# A nanobody against a Bosea Rap1a domain protein

The target was the Rap1a immunity protein domain-containing protein from Bosea sp. 124: MSVFRANTIALYLPLYFLGALVIANDVSAQTLTAGVVMEKMEAGDRYTYVAGIVEGLAHARFVKDNKDTQGRACIYTWFYDDKATLPKIYAAFEKYPGTLPGAVVGALAATKCGV

The starting binder was a nanobody (VHH): DVQLVESGGGLVQAGGSLRLSCAASGFTVEDYFMYWGRQAPGKGREWVSGIVKNVDVTAYASSVKGRFTISRDNAKNTLYLQMNNLKPEDTALYYCVKGTATGFPSFRVVNDNDYWGQGTQVTVSS

Here is the predicted structure of the unmutated complex.
Amino acid sequence: MSVFRANTIALYLPLYFLGALVIANDVSAQTLTAGVVMEKMEAGDRYTYVAGIVEGLAHARFVKDNKDTQGRACIYTWFYDDKATLPKIYAAFEKYPGTLPGAVVGALAATKCGV
Amino acid sequence: DVQLVESGGGLVQAGGSLRLSCAASGFTVEDYFMYWGRQAPGKGREWVSGIVKNVDVTAYASSVKGRFTISRDNAKNTLYLQMNNLKPEDTALYYCVKGTATGFPSFRVVNDNDYWGQGTQVTVSS
Repeated sequence: MSVFRANTIALYLPLYFLGALVIANDVSAQTLTAGVVMEKMEAGDRYTYVAGIVEGLAHARFVKDNKDTQGRACIYTWFYDDKATLPKIYAAFEKYPGTLPGAVVGALAATKCGV
Repeated sequence: DVQLVESGGGLVQAGGSLRLSCAASGFTVEDYFMYWGRQAPGKGREWVSGIVKNVDVTAYASSVKGRFTISRDNAKNTLYLQMNNLKPEDTALYYCVKGTATGFPSFRVVNDNDYWGQGTQVTVSS
């Protein structure tokens, strides 16, 4: 008679281990559309944003071309040396305000420089 | 040879105006990102205002926005900084800087490896 049950070893996690670190605020991600870029960014920020997209496209093209430089150079010349390019990008952003800016810039770069 | 010659600095009372000029030679100003930097006594170099190559897109430090205007005259190969409503905290040696022909940061940040002119002194008395 009498089985001594050892007391259940309760592993209490102190409430401060759980309560202090559990609440993560959800970060609401908003898609930055071409229309928002045109409406909400001042000109210097807008240029910097678009130039960042172009630098990414140029590097991706260099990698895709197995480090051949011709496609990358075409993208650089198209964006930095052709005075018509920036107004054309901005006109496309205004025409397609619900689109992703990278998609618009990428399409215009591909039209000029292929893929 | 690349050369940048700044002029138009001087002593001015607070609320006054100055126009700085930067005559460039050895390159075409329109083909490069160009900017103005300044250095106050005992401080590091501060970016003031920049202009994008080939297009008339400009940017300004928050401390000068609405008071300063950068511009470019391609026929004269010259960069300008119109400074209005000057304050004592604008006192500095002002530099014209030739940035790069590519890369988006070249008109919005100080880079000590860019080509810097000799500078022109602006002193704003209270």

Numbering is sequential along each chain and follows no antibody scheme. All structures and binding effects described here were computed, and only experiments could confirm them.

The site was mostly helical, with the target's aromatic Tyr47 and Tyr80 flanked by charged residues. The nanobody's Phe33, in CDR1, lay against both rings, and its Val52 in CDR2 and Phe107 in CDR3 also met Tyr47. On one flank, binder Glu30 and Lys53 formed salt bridges with target Lys83 and Asp81, respectively. On the other, binder Arg108 paired with target Glu42 and Asp45.

## CDR3 around target Tyr80

The first mutant changed threonine 102 to tyrosine and glycine 103 to arginine, both in CDR3, and predicted affinity increased. Thr102 had only grazed target Tyr80, whereas the tyrosine lay against Tyr80 and Asp81 and hydrogen-bonded to the aspartate. Arg103 reached along target Tyr80, Tyr76 and Glu55, making a hydrogen bond to Tyr76 and a salt bridge to Glu55. The glycine's backbone hydrogen bond to Tyr80 disappeared, but binder Phe104 supplied one instead, and binder Val55 gained contact with target Leu86.

Both larger side chains seemed to exploit surface that the small ones could not reach, although their contributions could not be separated here. This became the best design so far.

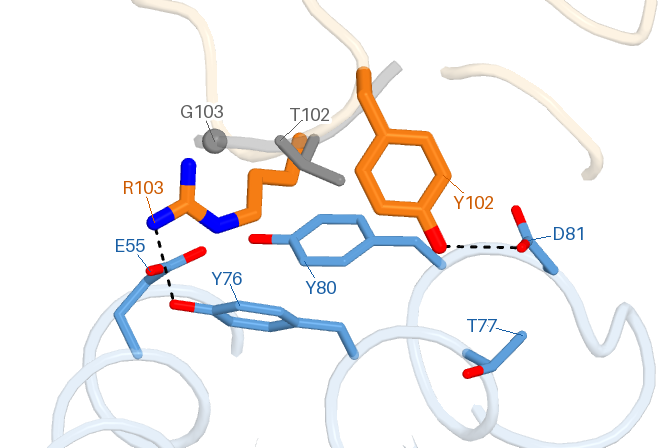
Threonine 102 to tyrosine and glycine 103 to arginine, with old side chains in gray, new ones in orange, and target Glu55, Tyr76, Tyr80 and Asp81 in blue. Only one of the repeated predictions is pictured each time, with dashes for its possible hydrogen bonds; the text counts only contacts that most of the models share.

Changing tyrosine 102 to glutamate together with arginine 103 to asparagine sent computed binding sharply down. Glu102 hardly reached target Tyr80 and Asp81, and Asn103 kept contact with Tyr80 but not with Glu55 or Tyr76. A new hydrogen bond from binder Arg108 to target Thr48 did not compensate. The loop had lost a positive charge and gained a negative one beside an acidic surface, which probably compounded the loss of packing. Tyr102 and Arg103 stayed.

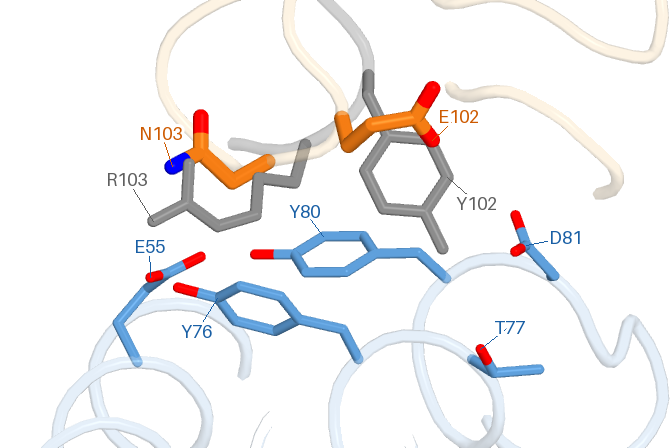
Tyrosine 102 to glutamate and arginine 103 to asparagine, near target Glu55, Tyr76, Tyr80 and Asp81.

On its own, tyrosine 102 to proline was predicted to be harmful. Proline merely brushed target Tyr80, giving up the tyrosine's packing and its hydrogen bond to Asp81. Proline also restricts the backbone, but the missing ring and hydroxyl offered the simplest explanation. Because Arg103 was still present, this rejected mutant suggested that Tyr102 made a contribution of its own.

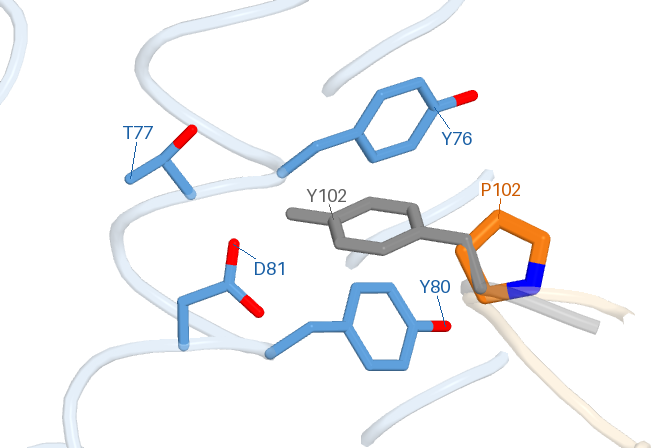
Tyrosine 102 to proline, with target Tyr76, Thr77, Tyr80 and Asp81.

## CDR2 and the flanks of CDR3

Predicted affinity increased with a mutant combining asparagine 54 to lysine in CDR2 with glycine 99 to arginine and valine 109 to serine in CDR3. Asn54 had hydrogen-bonded to the backbone of target Tyr80 and rested against Lys83. The lysine gave up that bond and lay against both Asp81 and Lys83. Nearby, binder Val55 picked up target Lys83, while binder Val57 left target Tyr47.

Positions 99 and 109 had no stable contact with the target before or after. The added positive charge may have suited this largely acidic site, or the CDR3 substitutions may have influenced loop shape, but none could be credited individually. All three were carried forward.

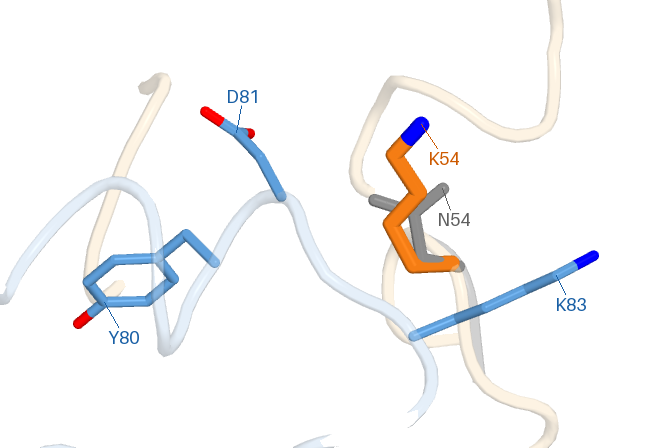
Asparagine 54 to lysine, beside target Tyr80, Asp81 and Lys83.

Further along CDR2, valine 57 to tyrosine caused a large decrease in predicted affinity. The valine had been touching target Ala43, but the tyrosine lay against Leu86 and Tyr90, and binder Val55 lost its own contact with Leu86. The bulky ring appeared to win new surface at its neighbor's expense, so valine was retained.

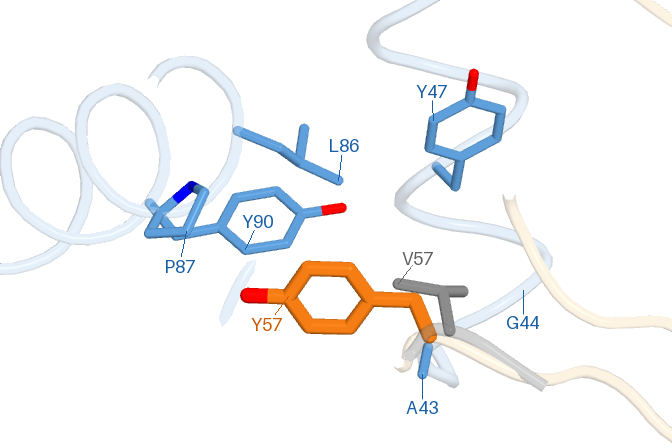
Valine 57 to tyrosine, with target Ala43, Tyr47, Leu86 and Tyr90.

## The target helices facing CDR3

Computed binding went up when CDR3 was changed from phenylalanine 104 to histidine. The phenylalanine had covered target Thr48, Ala51, Gly52 and Glu55, with a backbone hydrogen bond to Tyr80, while the histidine only skimmed Tyr47 and Tyr80. Those losses did not explain the result. Next door, however, binder Pro105 gained a backbone hydrogen bond to target Thr48 and contact with Ala51, and binder Val57 returned to target Tyr47.

The smaller, more polar ring may have let the rest of the loop settle against the helix. His104 joined the best design so far.

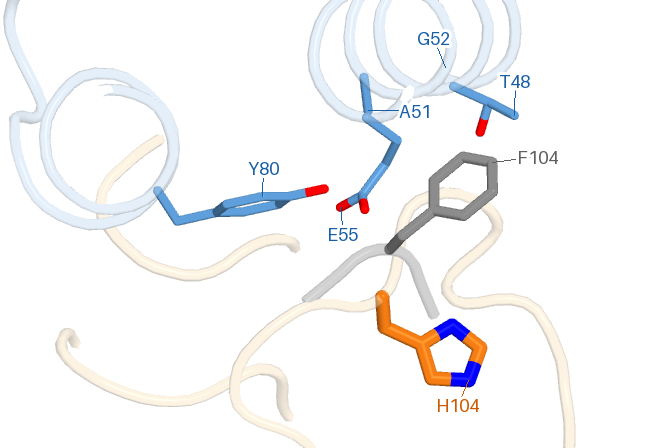
Phenylalanine 104 to histidine, with target Thr48, Ala51, Gly52, Glu55 and Tyr80.

In that background, tyrosine 102 to valine decreased predicted affinity. Like proline, valine made only glancing contact with target Tyr80 and offered no hydrogen bond to Asp81. Binder Arg103 also lost its packing against target Glu55. Hydrophobic character alone seemed insufficient at position 102 without the tyrosine's reach and polar tip, and the substitution was dropped.

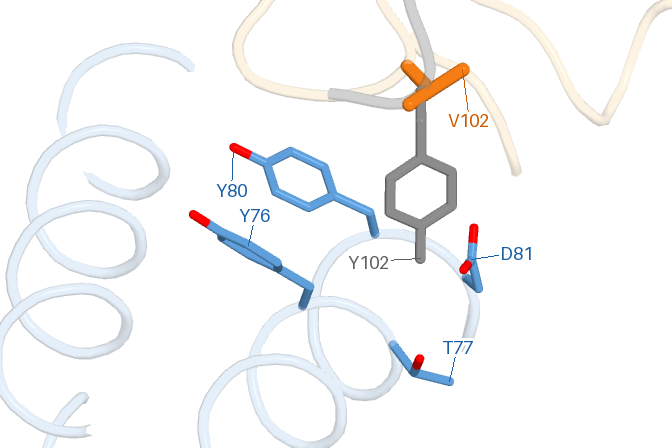
Tyrosine 102 to valine, near target Tyr76, Thr77, Tyr80 and Asp81.

Restoring three starting residues, through lysine 54 to asparagine, tyrosine 102 to threonine and histidine 104 to phenylalanine, was predicted to be harmful. Asn54 and Phe104 recovered their hydrogen bonds with target Tyr80, and Phe104 regained much of its packing, but Thr102 again scarcely reached the target. Binder Val55 lost target Lys83, and Arg103, though unchanged, lost both its packing and its salt bridge with target Glu55.

The arginine's placement therefore seemed to depend on its neighbors. The cost could not be assigned to one reversion, and none was kept.

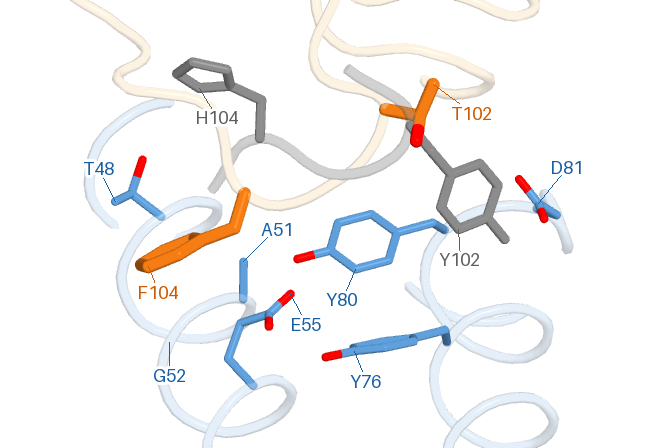
Tyrosine 102 to threonine and histidine 104 to phenylalanine, with target Ala51, Gly52, Glu55, Tyr80 and Asp81.

A charge reversal in CDR3, arginine 108 to glutamate, brought computed binding down. The arginine had formed a salt bridge with target Asp45 and hydrogen bonds to Thr48 and the backbone of Gly44. Glutamate lost these and put a negative charge close to Asp45. The missing hydrogen-bond donors and the repulsion probably both mattered, and Arg108 remained.

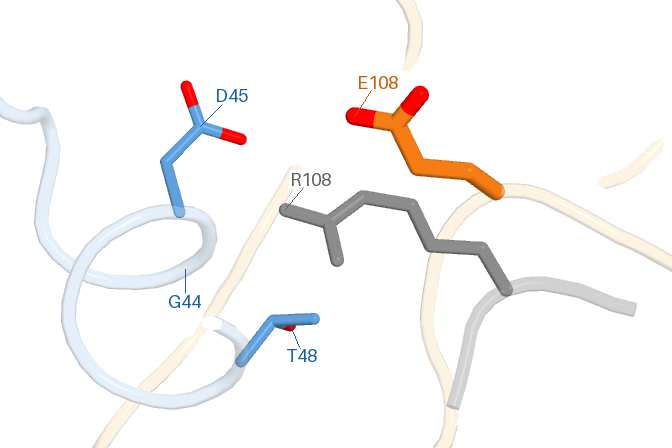
Arginine 108 to glutamate, beside target Gly44, Asp45 and Thr48.

## CDR2 and CDR3 across the site

Pairing valine 57 to phenylalanine in CDR2 with proline 105 to isoleucine in CDR3 decreased predicted affinity greatly. Phe57 left target Tyr47 for Leu86, Pro87 and Tyr90. Binder Val55 shifted from target Leu86 to Pro87, and the salt bridge from binder Glu30 to target Lys83 broke. Ile105 preserved the backbone hydrogen bond to target Thr48 and the contact with Ala51, but neither it nor Arg103 packed against Glu55.

Hydrogen bonds gained from binder Arg103 to target Tyr76 and from the His104 backbone to target Tyr47 did not make up the difference. The resemblance to the Tyr57 mutant suggested that an aromatic ring there disturbed CDR2, although losing the rigid proline could also have contributed. Neither substitution was adopted.

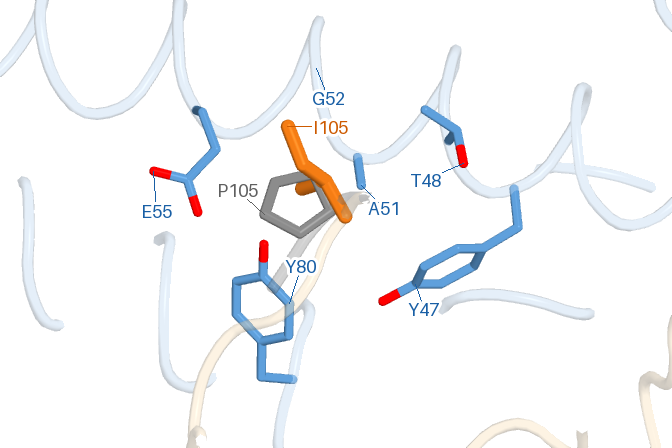
Proline 105 to isoleucine, with target Tyr47, Thr48, Ala51 and Glu55.

The combination of lysine 53 to tyrosine in CDR2 with arginine 103 to tyrosine and serine 106 to alanine in CDR3 was predicted to be very harmful. In the best design so far, Lys53 and Arg103 both lay against target Tyr80 while pairing with Asp81 and Glu55, respectively, and Ser106 only grazed Thr48. The mutant could not be placed reliably on the target, so its contacts were unknown. Removal of both salt bridges was a plausible cause, and it was set aside.

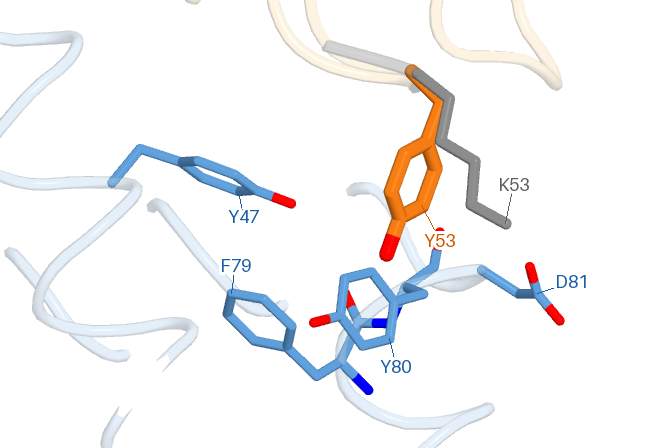
Lysine 53 to tyrosine, with the mutant laid onto the earlier design's pose near target Tyr47, Phe79, Tyr80 and Asp81.

With lysine 53 to glutamate, tyrosine 102 to arginine and phenylalanine 107 to tyrosine, computed binding went down steeply. Again the binding arrangement was too uncertain to interpret. Lys53 and Tyr102 had both engaged target Tyr80 and Asp81, while Phe107 had rested against Gly44 and Tyr47. A glutamate facing Asp81 would be expected to repel it, but the other substitutions may have shared the blame. The best design so far was unchanged.

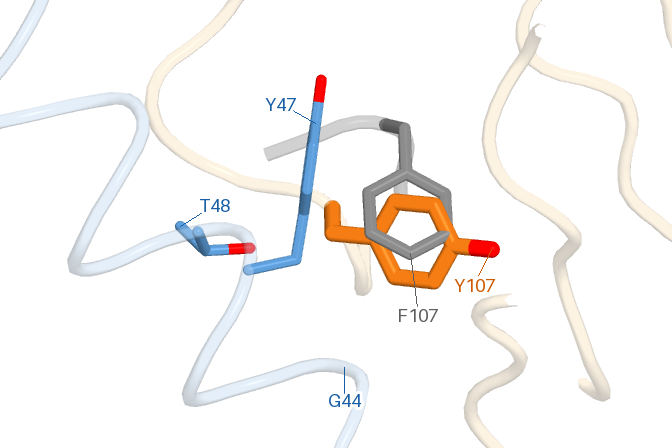
Phenylalanine 107 to tyrosine, beside target Gly44, Tyr47 and Thr48.

## CDR2 from target Leu86 to Tyr47

Valine 55 to glutamate produced a large drop in predicted affinity. The glutamate still touched target Lys83 and Leu86 and added Pro87, but formed no salt bridge with the lysine. Placing a carboxylate against nonpolar side chains probably cost hydration with little return.

CDR3 changed as well. Binder Pro105 lost its hydrogen bond to target Thr48 and traded Ala51 and Glu55 for Tyr47, while the His104 backbone gained a hydrogen bond to target Tyr80. The disturbance thus seemed to spread across the interface, and Val55 was kept.

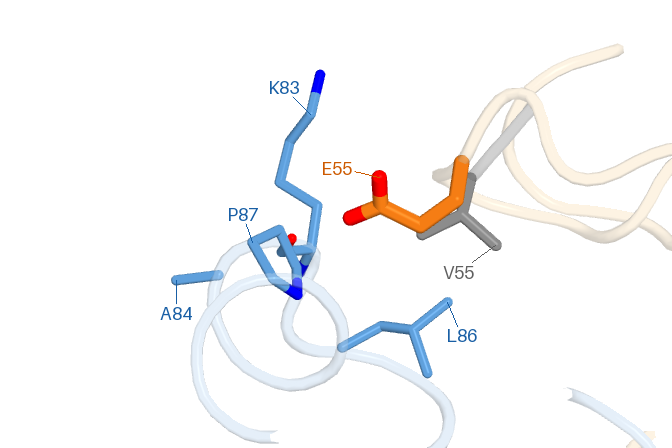
Valine 55 to glutamate, with target Lys83, Ala84, Leu86 and Pro87.

Made alone, lysine 53 to tyrosine was predicted to be strongly harmful. No dependable model of the complex emerged, even with Arg103 and Ser106 intact, so this substitution was sufficient for the kind of loss seen in the earlier triple mutant. Lysine probably suited the position because its flexible chain could lie along target Tyr80 while its charged tip paired with Asp81. A neutral ring could not do both, and the lysine stayed.

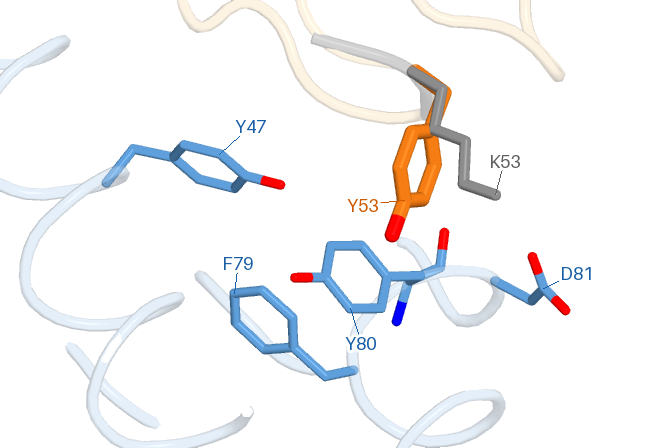
Lysine 53 to tyrosine as a single substitution, superimposed on the earlier design's pose with target Tyr47, Phe79, Tyr80 and Asp81.

Changing valine 52 to methionine decreased predicted affinity. Both side chains met target Tyr47, but with methionine, binder Val55 replaced Val57 against that ring. Binder Pro105 lost its hydrogen bond to target Thr48 and its contact with Ala51, although His104 gained contact with target Glu55. The longer side chain may have altered how both loops sat on the helix, and it was not retained.

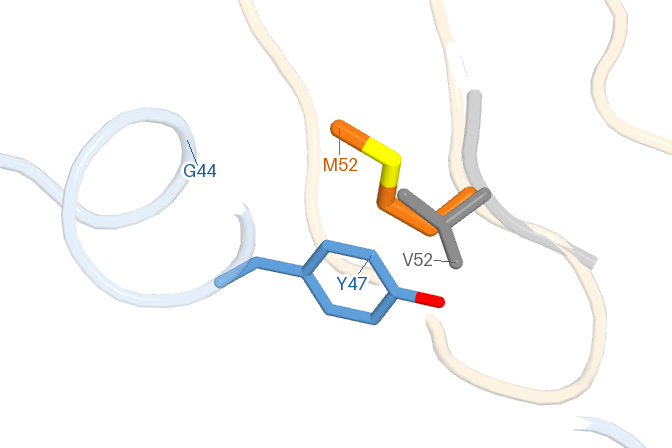
Valine 52 to methionine, next to target Gly44 and Tyr47.

## The whole interface

The best design overall carried asparagine 54 to lysine, glycine 99 to arginine, threonine 102 to tyrosine, glycine 103 to arginine, phenylalanine 104 to histidine and valine 109 to serine. Its predicted affinity was far above that of the start. Its interface was modelled with confidence and also included a salt bridge from framework Lys65 to target Glu42.

Its sequence was: DVQLVESGGGLVQAGGSLRLSCAASGFTVEDYFMYWGRQAPGKGREWVSGIVKKVDVTAYASSVKGRFTISRDNAKNTLYLQMNNLKPEDTALYYCVKRTAYRHPSFRSVNDNDYWGQGTQVTVSS

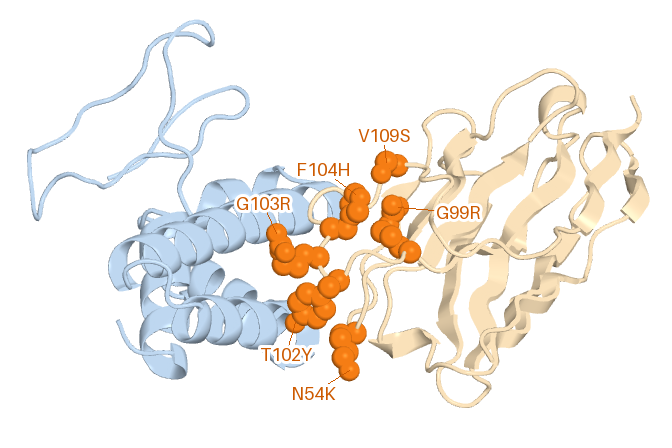
The final complex, with the target in pale blue, the binder in pale orange and side chains that differ from the start as orange spheres.

The predictions favored a binder that covered target Tyr47 and Tyr80 and met the surrounding acids with long, positive side chains: Lys53 for Asp81, Arg103 for Glu55 and Arg108 for Asp45. Binder Phe33 and Phe107 supplied aromatic packing, though neither was tested alone. At position 102, the preferred residue was tyrosine, which both lay against target Tyr80 and hydrogen-bonded to Asp81. At 104, histidine was favored over phenylalanine, possibly because it let Pro105 engage the helix.

In CDR2, the predictions favored compact, nonpolar valines at 52, 55 and 57. They argued against a longer chain at 52, aromatic rings at 53 or 57, small side chains at 102, and glutamate at 55 or 108 or, less certainly, at the positions facing target Asp81.